The target was a chalcone isomerase domain-containing protein from Vibrio.

Target sequence: MLTCGISYISMLKAAVPVELVASRWHDWPIVGQATLSWILFDIYTAQLRTPTGQYQESQDISPHPMALEITYLRAISRQELIEATQNQWRKLGIASTISQAGLANLQQIFPNILSGDRLVYVSDGKDGEFFFYRQQEDERSIGKISDEAFNDAFLSIWLSPQTEYLMLRNQLIGVNRQ

Starting minibinder sequence: NEDEEILEMLEEANKKMKKLEKKMIKFKEKYAKSPNPEDDPEFQKKFKKLQKKYQKLEAEQAILLEKMQ

In silico complex, binder last:
């Protein structure tokens, strides 16, 4: 058992920092990636990760854990993010009670965006958490959501079959990689 | 105060961006039915004008948002 003692000490010295444990979504395989363009201008790139590297299409928008990472290519105000979300929920037919509560939460969570910023929504399938990266700075948790109706409504913007961005959806869920 | 001035300037920039967005949507709709819009000199002229205005407004927004961070 002398070799176990050496291995134990090595494991303690190599113990994962708390920050790295909190960022487990980083280890999930990529399902797909897409760029949202508005007319001729790229607004952001999006990347979807799941524990298996696959998105299982079903009636449930979030049938498994996932991480949606948005990397912005331009500055966008909090107000513009809120208005964009509101417009997408309206087009998707999200109930006004869910929409109003969701927008109130996002008003407290969403930052102003600079080019190069990342906003990541990590969902366990029911609840979620927003992480924000100011350009090259470290990760910050900026809000938790314990609301399955919000989780589904928010992810529906990109993952609903009724999204107005069907090409982006197909790229995110890996259709083109198959 | 300075914070109020920056917020007011940001509101004005956002308002201009919304107006530009509406113009760009109308522009896209106008030429959606054209088979070769890239060959139309009026399309190219208007697209360049809209692109320039967008880049200017985005740069203004970025400066203001950076000051608020």
């Amino acid at each position: 058992m002398l070799t176990c003692g050496i291995s134990y000490i090595s494991m303690l010295k190599a113990a994962v920092p708390v920050e790295l444990v909190a960022s487990r979504w980083h280890d999930w395989p990529i399902v797909g990636q897409a760029t949202l363009s508005w007319i001729l201008f790229d607004i952001y790139t999006a990347q979807l990760r799941t524990p298996t590297g696959q998105y299982q299409e079903s009636q449930d928008i979030s049938p498994h854990p996932m991480a949606l990472e948005i990397t912005y290519l331009r500055a966008i105000s909090r107000q513009e993010l809120i208005e964009a979300t509101q417009n997408q929920w309206r087009k998707l037919g999200i109930a006004s009670t869910i929409s109003q509560a969701g927008l109130a939460n996002l008003q407290q969570i969403f930052p102003n965006i600079l080019s190069g910023d990342r906003l990541v929504y990590v969902s366990d399938g029911k609840d979620g958490e927003f992480f924000f990266y100011r350009q090259q700075e470290d990760e910050r948790s900026i809000g938790k959501i314990s609301d399955e109706a919000f989780n589904d409504a928010f992810l529906s913007i990109w993952l609903s079959p009724q999204t107005e961005y069907l090409m982006l959806r197909n790229q995110l869920i890996g259709v083109n990689r198959q | 105060n300075e914070d109020e001035e920056i917020l007011e300037m940001l509101e004005e920039a956002n308002k201009k961006m919304k107006k530009l967005e509406k113009k760009m949507i109308k522009f896209k709709e106008k030429y959606a039915k054209s088979p070769n819009p890239e060959d139309d000199p009026e399309f190219q002229k208007k697209f360049k004008k809209l692109q320039k205005k967008y880049q200017k407004l985005e740069a203004e927004q970025a400066i203001l948002l950076e000051k608020m961070q």

Every structure and binding effect described here was computed, not measured.

Trial 1 introduced M17G and M24L in the binder's first helix and Y54M in its second. The reference, meaning the best design so far, was the starting sequence, whose placement on the target was too uncertain to assign contacts. The predicted hold became looser. The variant had no reliable placement either, so contacts could not explain the loss.

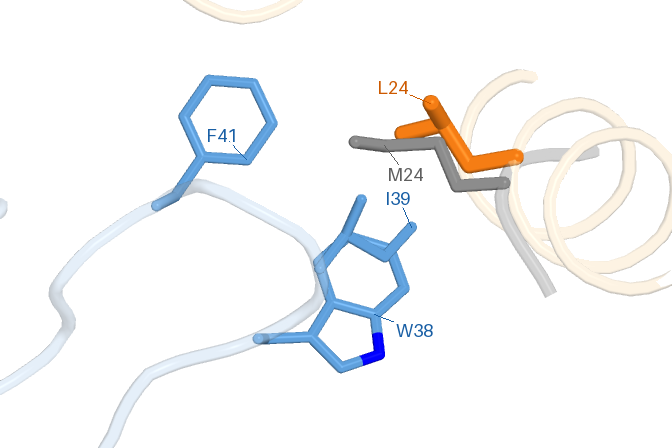
M24L beside target Trp38, Ile39 and Phe41, with the old side chain gray, the new one orange and target residues blue. Each close-up shows one of several predicted models, with close polar atoms joined by dashes; some don't hold up in repeat predictions, and the text doesn't count them.

Trial 2 made F47V and E58L in the second helix, neither at a position with established contacts. The variant was predicted to associate about as readily as the reference. Shrinking an aromatic and removing a charge left the binding arrangement unresolved, and neither substitution was kept.

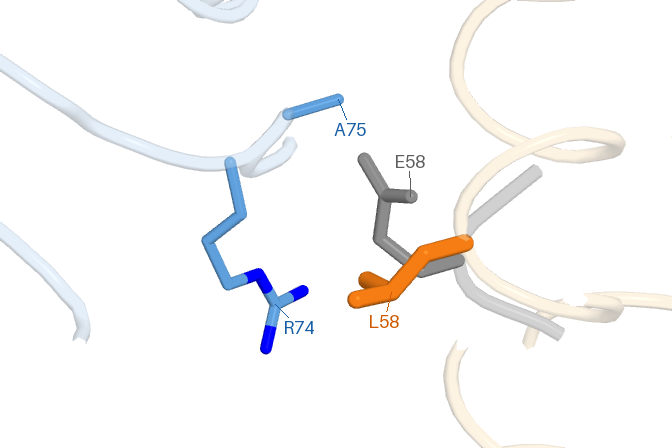
E58L beside target Arg74 and Ala75.

Trial 3 combined Y54W and E58D, enlarging one side chain and shortening another, both without known partners. The prediction was reduced binding. No dependable complex emerged to show why.

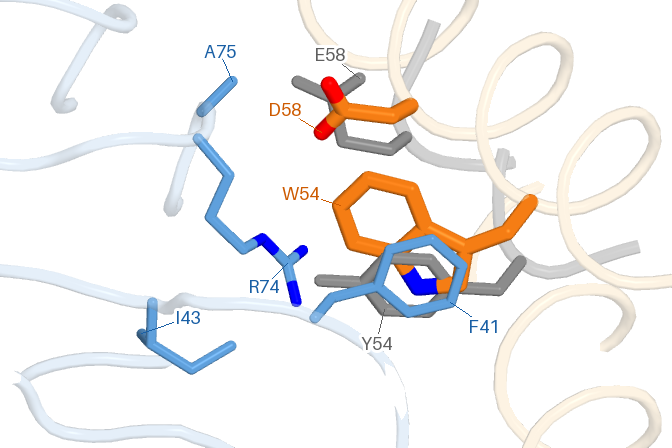
Y54W and E58D with target Phe41, Ile43, Arg74 and Ala75.

Trial 4 replaced two second-helix aromatics, their contacts still undefined, through F47I and Y54I. The modeled complex was destabilized and its geometry remained uncertain. Isoleucine preserves hydrophobicity but lacks a ring's flat surface, which may have mattered.

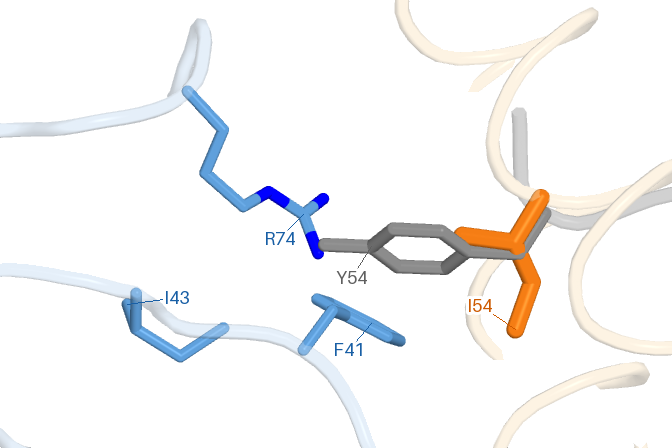
Y54I near target Phe41, Ile43 and Arg74.

Trial 5 swapped isomers, with I6L in the first helix and L65I in the second. Neither original residue had assignable contacts. The model indicated a much stronger interface, now with a defined position on the target. Binder Ile65 rested against target loop residues Asn112 and Leu114, while binder Leu6 made no consistent contact. Isoleucine's branch near the backbone may have fitted that loop better, though the substitutions were not separated. This variant became the reference.

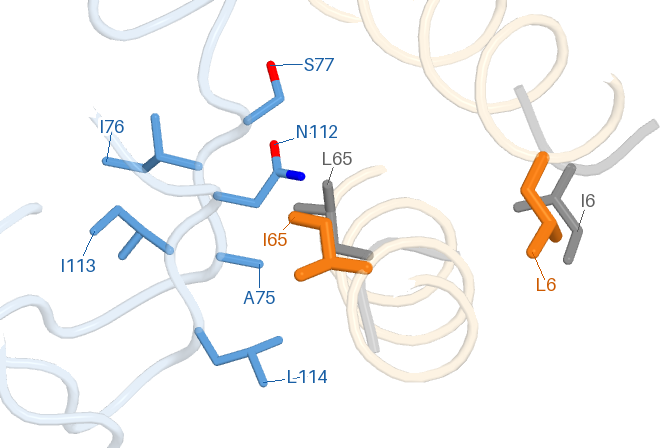
L65I and I6L with target residues including Ala75, Asn112 and Leu114.

Trial 6 made K28Y and Y54A. Binder Lys28 had lain against target Ile39, while binder Tyr54 contacted target Phe41 and Arg74, hydrogen-bonding to the latter. Binding was expected to weaken. The new tyrosine still met Ile39, and the alanine touched target Leu40 and Phe41 but lost Arg74. Binder Glu58 gained a salt bridge to that arginine, but binder Leu10 and Asn14 lost target Ser77. Removing the Tyr54 ring probably let the helices shift.

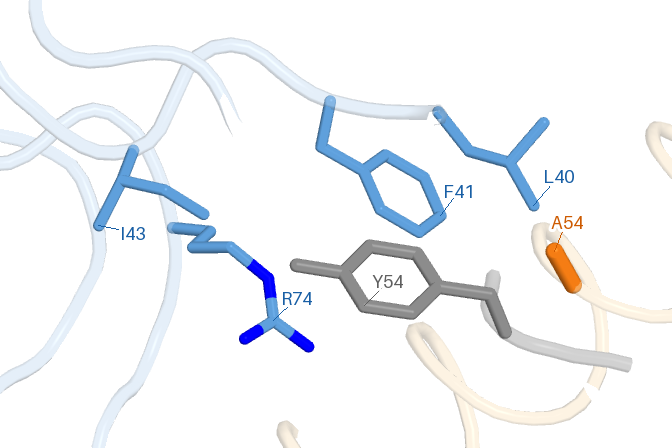
Y54A among target Leu40, Phe41, Ile43 and Arg74.

Trial 7 paired E21M with Q61N. Binder Glu21 had touched target Trp38 and sat near the like-charged target Glu80, while binder Gln61 hydrogen-bonded to target Arg74 and Glu80. The predicted hold was far looser, and the binder lost its defined placement. Asparagine may have been too short to bridge those partners, outweighing any relief of charge repulsion.

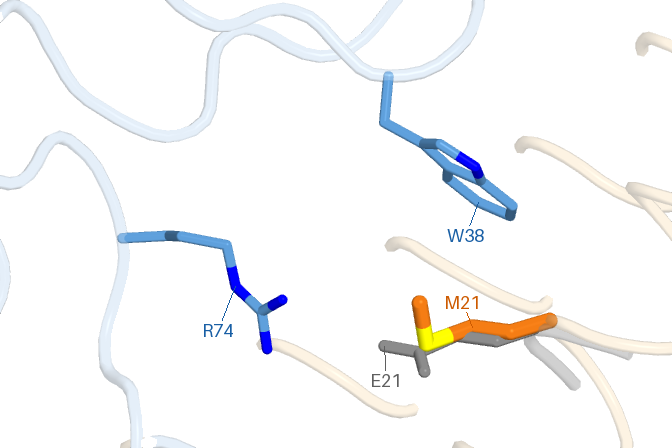
E21M beside target Trp38 and Arg74.

Trial 8 introduced E11Q, F47R and Y54R. Binder Glu11 had grazed target Gln79, binder Phe47 had rested on target Leu40, and binder Tyr54 had engaged target Phe41 and Arg74. The variant was predicted to associate far less readily. Positions 11 and 47 kept their neighbors, and binder Arg54 still met Phe41, but its positive charge now lay near Arg74 without the hydrogen bond. Repulsion and added charge on a hydrophobic patch plausibly both hurt.

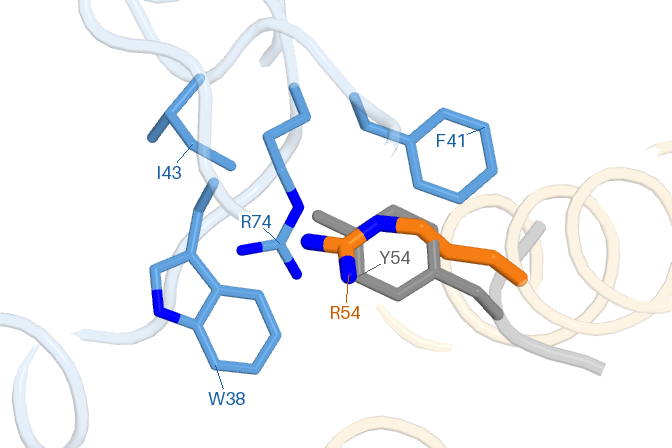
Y54R with target Trp38, Phe41, Ile43 and Arg74.

Trial 9 made K28F and Q69W. Binder Lys28 had contacted target Ile39, and Gln69, at the binder's tail, had hydrogen-bonded to target Arg134. The prediction was enhanced binding. Binder Phe28 stayed on Ile39, binder Trp69 lay against target Arg134 and Arg140, and binder Tyr54 additionally reached target Trp38. Phenylalanine suits a nonpolar neighbor and tryptophan can stack against arginines, so either could have helped. Both entered the reference.

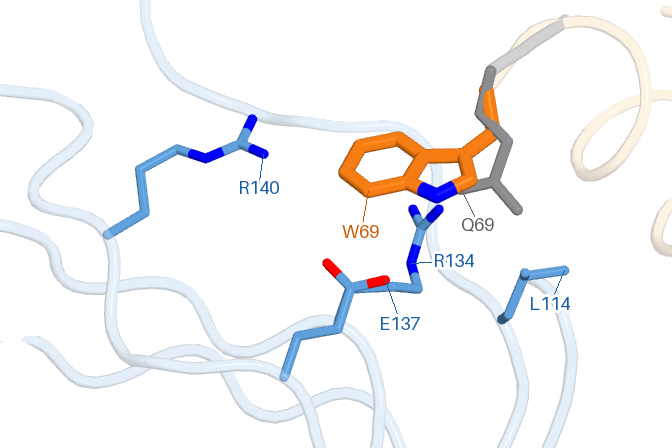
Q69W near target Leu114, Arg134, Glu137 and Arg140.

Trial 10 combined D3K, E58Q and W69D. Binder Asp3 had no lasting contact, binder Glu58 lay against target Arg74 and Ala75 with a hydrogen bond to the alanine's backbone, and binder Trp69 met target Arg134 and Arg140. The modeled complex was about equally stable, so the reference stood. Lys3 stayed clear of the target, and Gln58 reproduced the glutamate's contacts, suggesting that its charge was dispensable. Asp69 formed a salt bridge with Arg134, perhaps compensating for the ring. Binder Glu21 also paired with Arg74, while binder Tyr54 stopped resting on it.

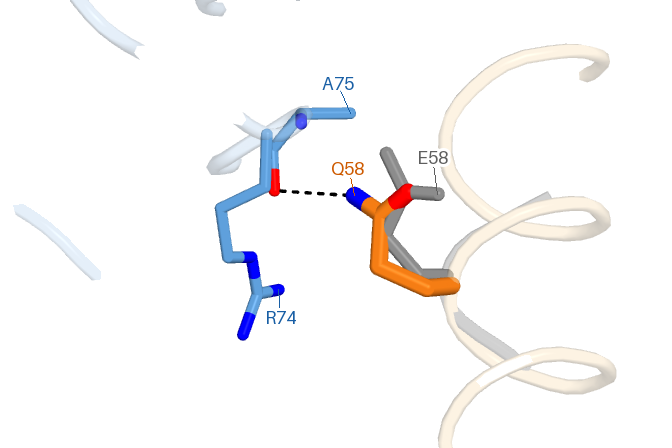
E58Q beside target Arg74 and Ala75.

Trial 11 made E58M and A62V. Binder Glu58 had engaged target Arg74 and the Ala75 backbone, and binder Ala62 had brushed target Ala75 and Leu114. The model indicated a much weaker interface, with no reliable placement. Methionine is a poor replacement for that hydrogen bond, and valine may have crowded the neighboring surface.

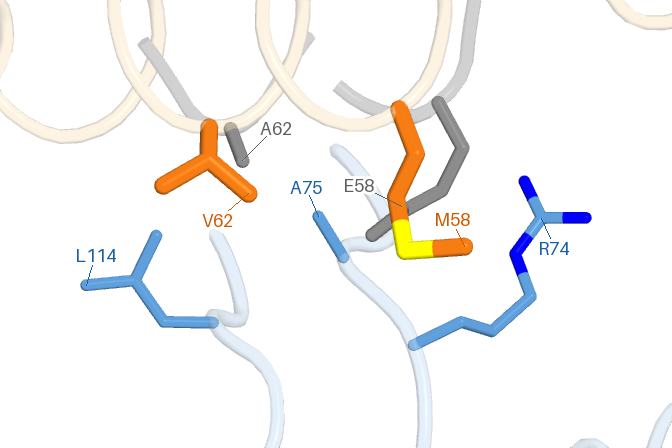
E58M and A62V with target Arg74, Ala75 and Leu114.

Trial 12 introduced L10A and W69Q. Binder Leu10 had leaned on target Ser77, and binder Trp69 on target Arg134 and Arg140. Binding was expected to weaken sharply, and the arrangement became uncertain. Glutamine at 69 had supported a defined complex earlier, which cast suspicion on trimming Leu10, alone or together with losing the tryptophan.

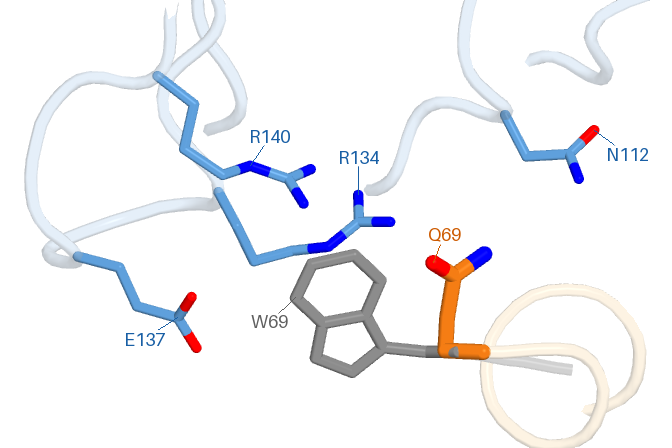
W69Q near target Asn112, Arg134, Glu137 and Arg140.

Trial 13 combined E21Q, M24Q and M68A. Binder Glu21 had touched target Trp38, binder Met24 had nestled among target Trp38, Ile39 and Phe41, and binder Met68 had skimmed target Asn112. The predicted hold was far looser, with no dependable placement. A polar amide in that hydrophobic cluster was a plausible cause, although the other substitutions could have contributed.

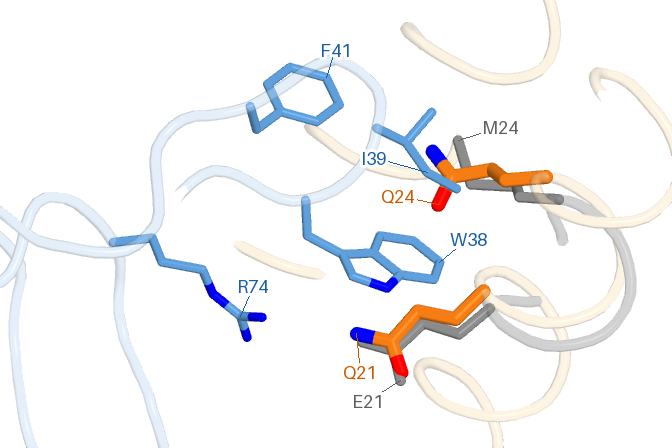
M24Q and E21Q with target Trp38, Ile39, Phe41 and Arg74.

Trial 14 made M24I, E38L and L57V. Binder Met24 had contacted target Trp38, Ile39 and Phe41, whereas binder Glu38, in a loop, and Leu57, in the second helix, had no persistent partners. The variant was predicted to associate more readily. Only Ile24 touched the target, keeping the same neighbors. Binder Glu21 gained a salt bridge to target Arg74 and binder Phe47 reached Phe41, while binder Tyr54 left Trp38. The more rigid isoleucine may have seated the helix better, though the other two could have acted through the binder's fold. All three joined the reference.

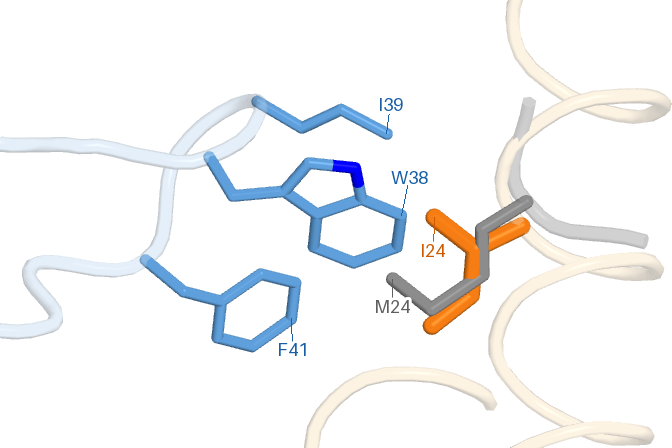
M24I beside target Trp38, Ile39 and Phe41.

Trial 15 paired M17F with E58D. Binder Met17 had lightly touched target Arg74 and Glu80, and binder Glu58 had contacted target Arg74 and Ala75. The prediction was greatly reduced binding. Phe17 pressed against Arg74, while Asp58 kept the backbone hydrogen bond but no longer lay against Ala75. Binder Gln61 switched a hydrogen bond from Arg74 to the Ala75 backbone. The added bulk and shortened acid may both have disturbed this polar network.

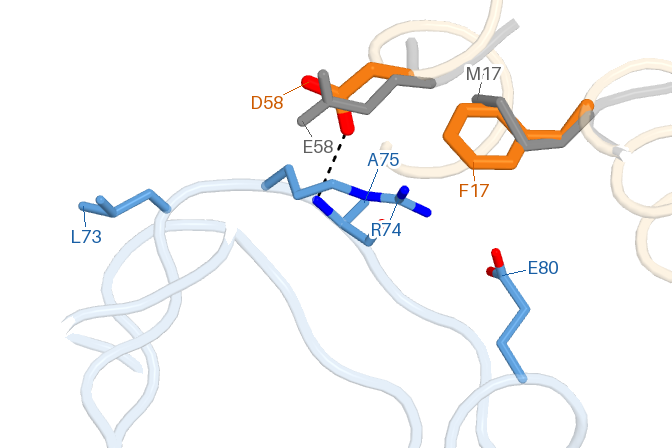
E58D and M17F with target Leu73, Arg74, Ala75 and Glu80.

Trial 16 combined M17F with E66R. Binder Met17 had skirted target Arg74 and Glu80, and binder Glu66 had rested on target Leu114. The modeled complex was strongly destabilized. Arg66 retained Leu114, but Phe17 again met Arg74, which lost its salt bridge with binder Glu21 and its packing with binder Tyr54. Two large losses sharing M17F suggested that the ring displaced better partners, although it was never tested alone.

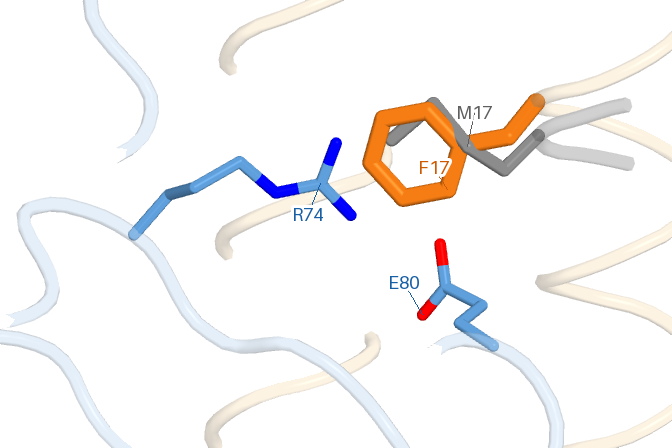
M17F beside target Arg74 and Glu80.

Trial 17 introduced I25A and Q61K. Binder Ile25 had lain against target Trp38, and binder Gln61 had bridged target Arg74 and Glu80. The model indicated a much weaker interface. Ala25 only brushed target Trp38 and Ile39. Lys61 gained a salt bridge to Glu80, plus packing and a backbone hydrogen bond with target Ala75, but brought positive charge near Arg74, which binder Tyr54 no longer rested on. Repulsion and lost hydrophobic contact apparently outweighed the gains.

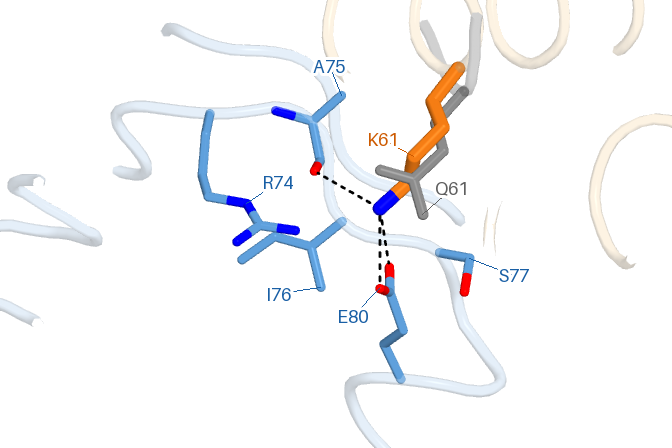
Q61K among target Arg74, Ala75, Ser77 and Glu80.

Trial 18 made N14M and Q51M. Binder Asn14 had hydrogen-bonded to target Ser77 and Gln79 while touching target Glu80, and binder Gln51 had contacted target Phe41. Binding was expected to weaken greatly, and the placement became unreliable. Losing the asparagine's hydrogen bonds seemed the likelier cause, since methionine should be compatible with an aromatic neighbor.

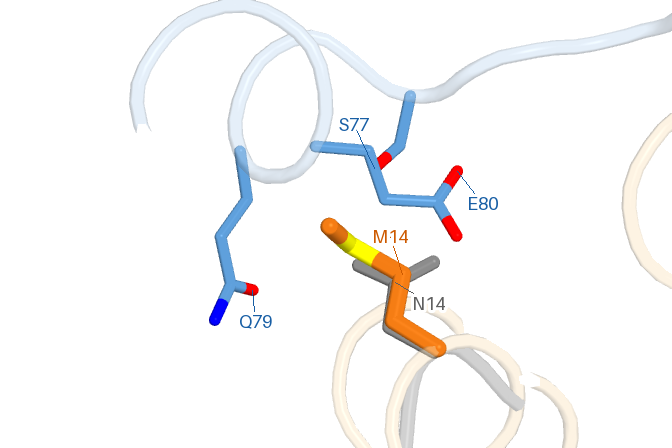
N14M laid onto the earlier design's pose, near target Ser77, Gln79 and Glu80.

The best design came from trial 14 and carried I6L, M24I, K28F, E38L, L57V, L65I and Q69W. It had a confidently modeled interface and was predicted to bind far better than the start.

Final sequence: NEDEELLEMLEEANKKMKKLEKKIIKFFEKYAKSPNPLDDPEFQKKFKKLQKKYQKVEAEQAILIEKMW

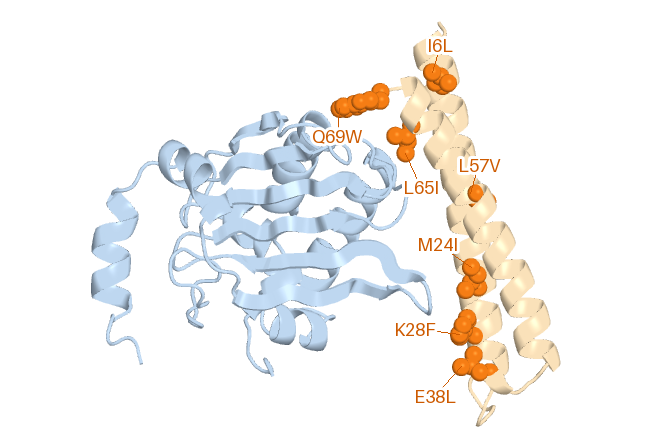
The final complex, with the target pale blue, the binder pale orange and the substituted side chains as orange spheres.

Although substitutions were always tested in groups, the predictions favored covering target Trp38, Ile39, Leu40 and Phe41 with substantial nonpolar side chains, supplied by binder Ile24, Ile25, Phe28 and Phe47. Around target Arg74, they favored tyrosine at binder position 54, glutamate at 21, glutamate or glutamine at 58 to reach the Ala75 backbone, and glutamine at 61 to bridge to target Glu80. Binder Leu10 and Asn14 met the target's Ser77 region, and binder Lys18 paired with target Glu83. Toward the tail, the predictions favored binder Ile65 against target Asn112 and Leu114, and binder Trp69 against target Phe132, Arg134 and Arg140, with aspartate a possible alternative at 69.

They argued against positive charge or extra bulk beside target Arg74, polar or undersized residues on the hydrophobic patch, and shortening or removing the side chains that made hydrogen bonds at binder positions 14, 58 and 61.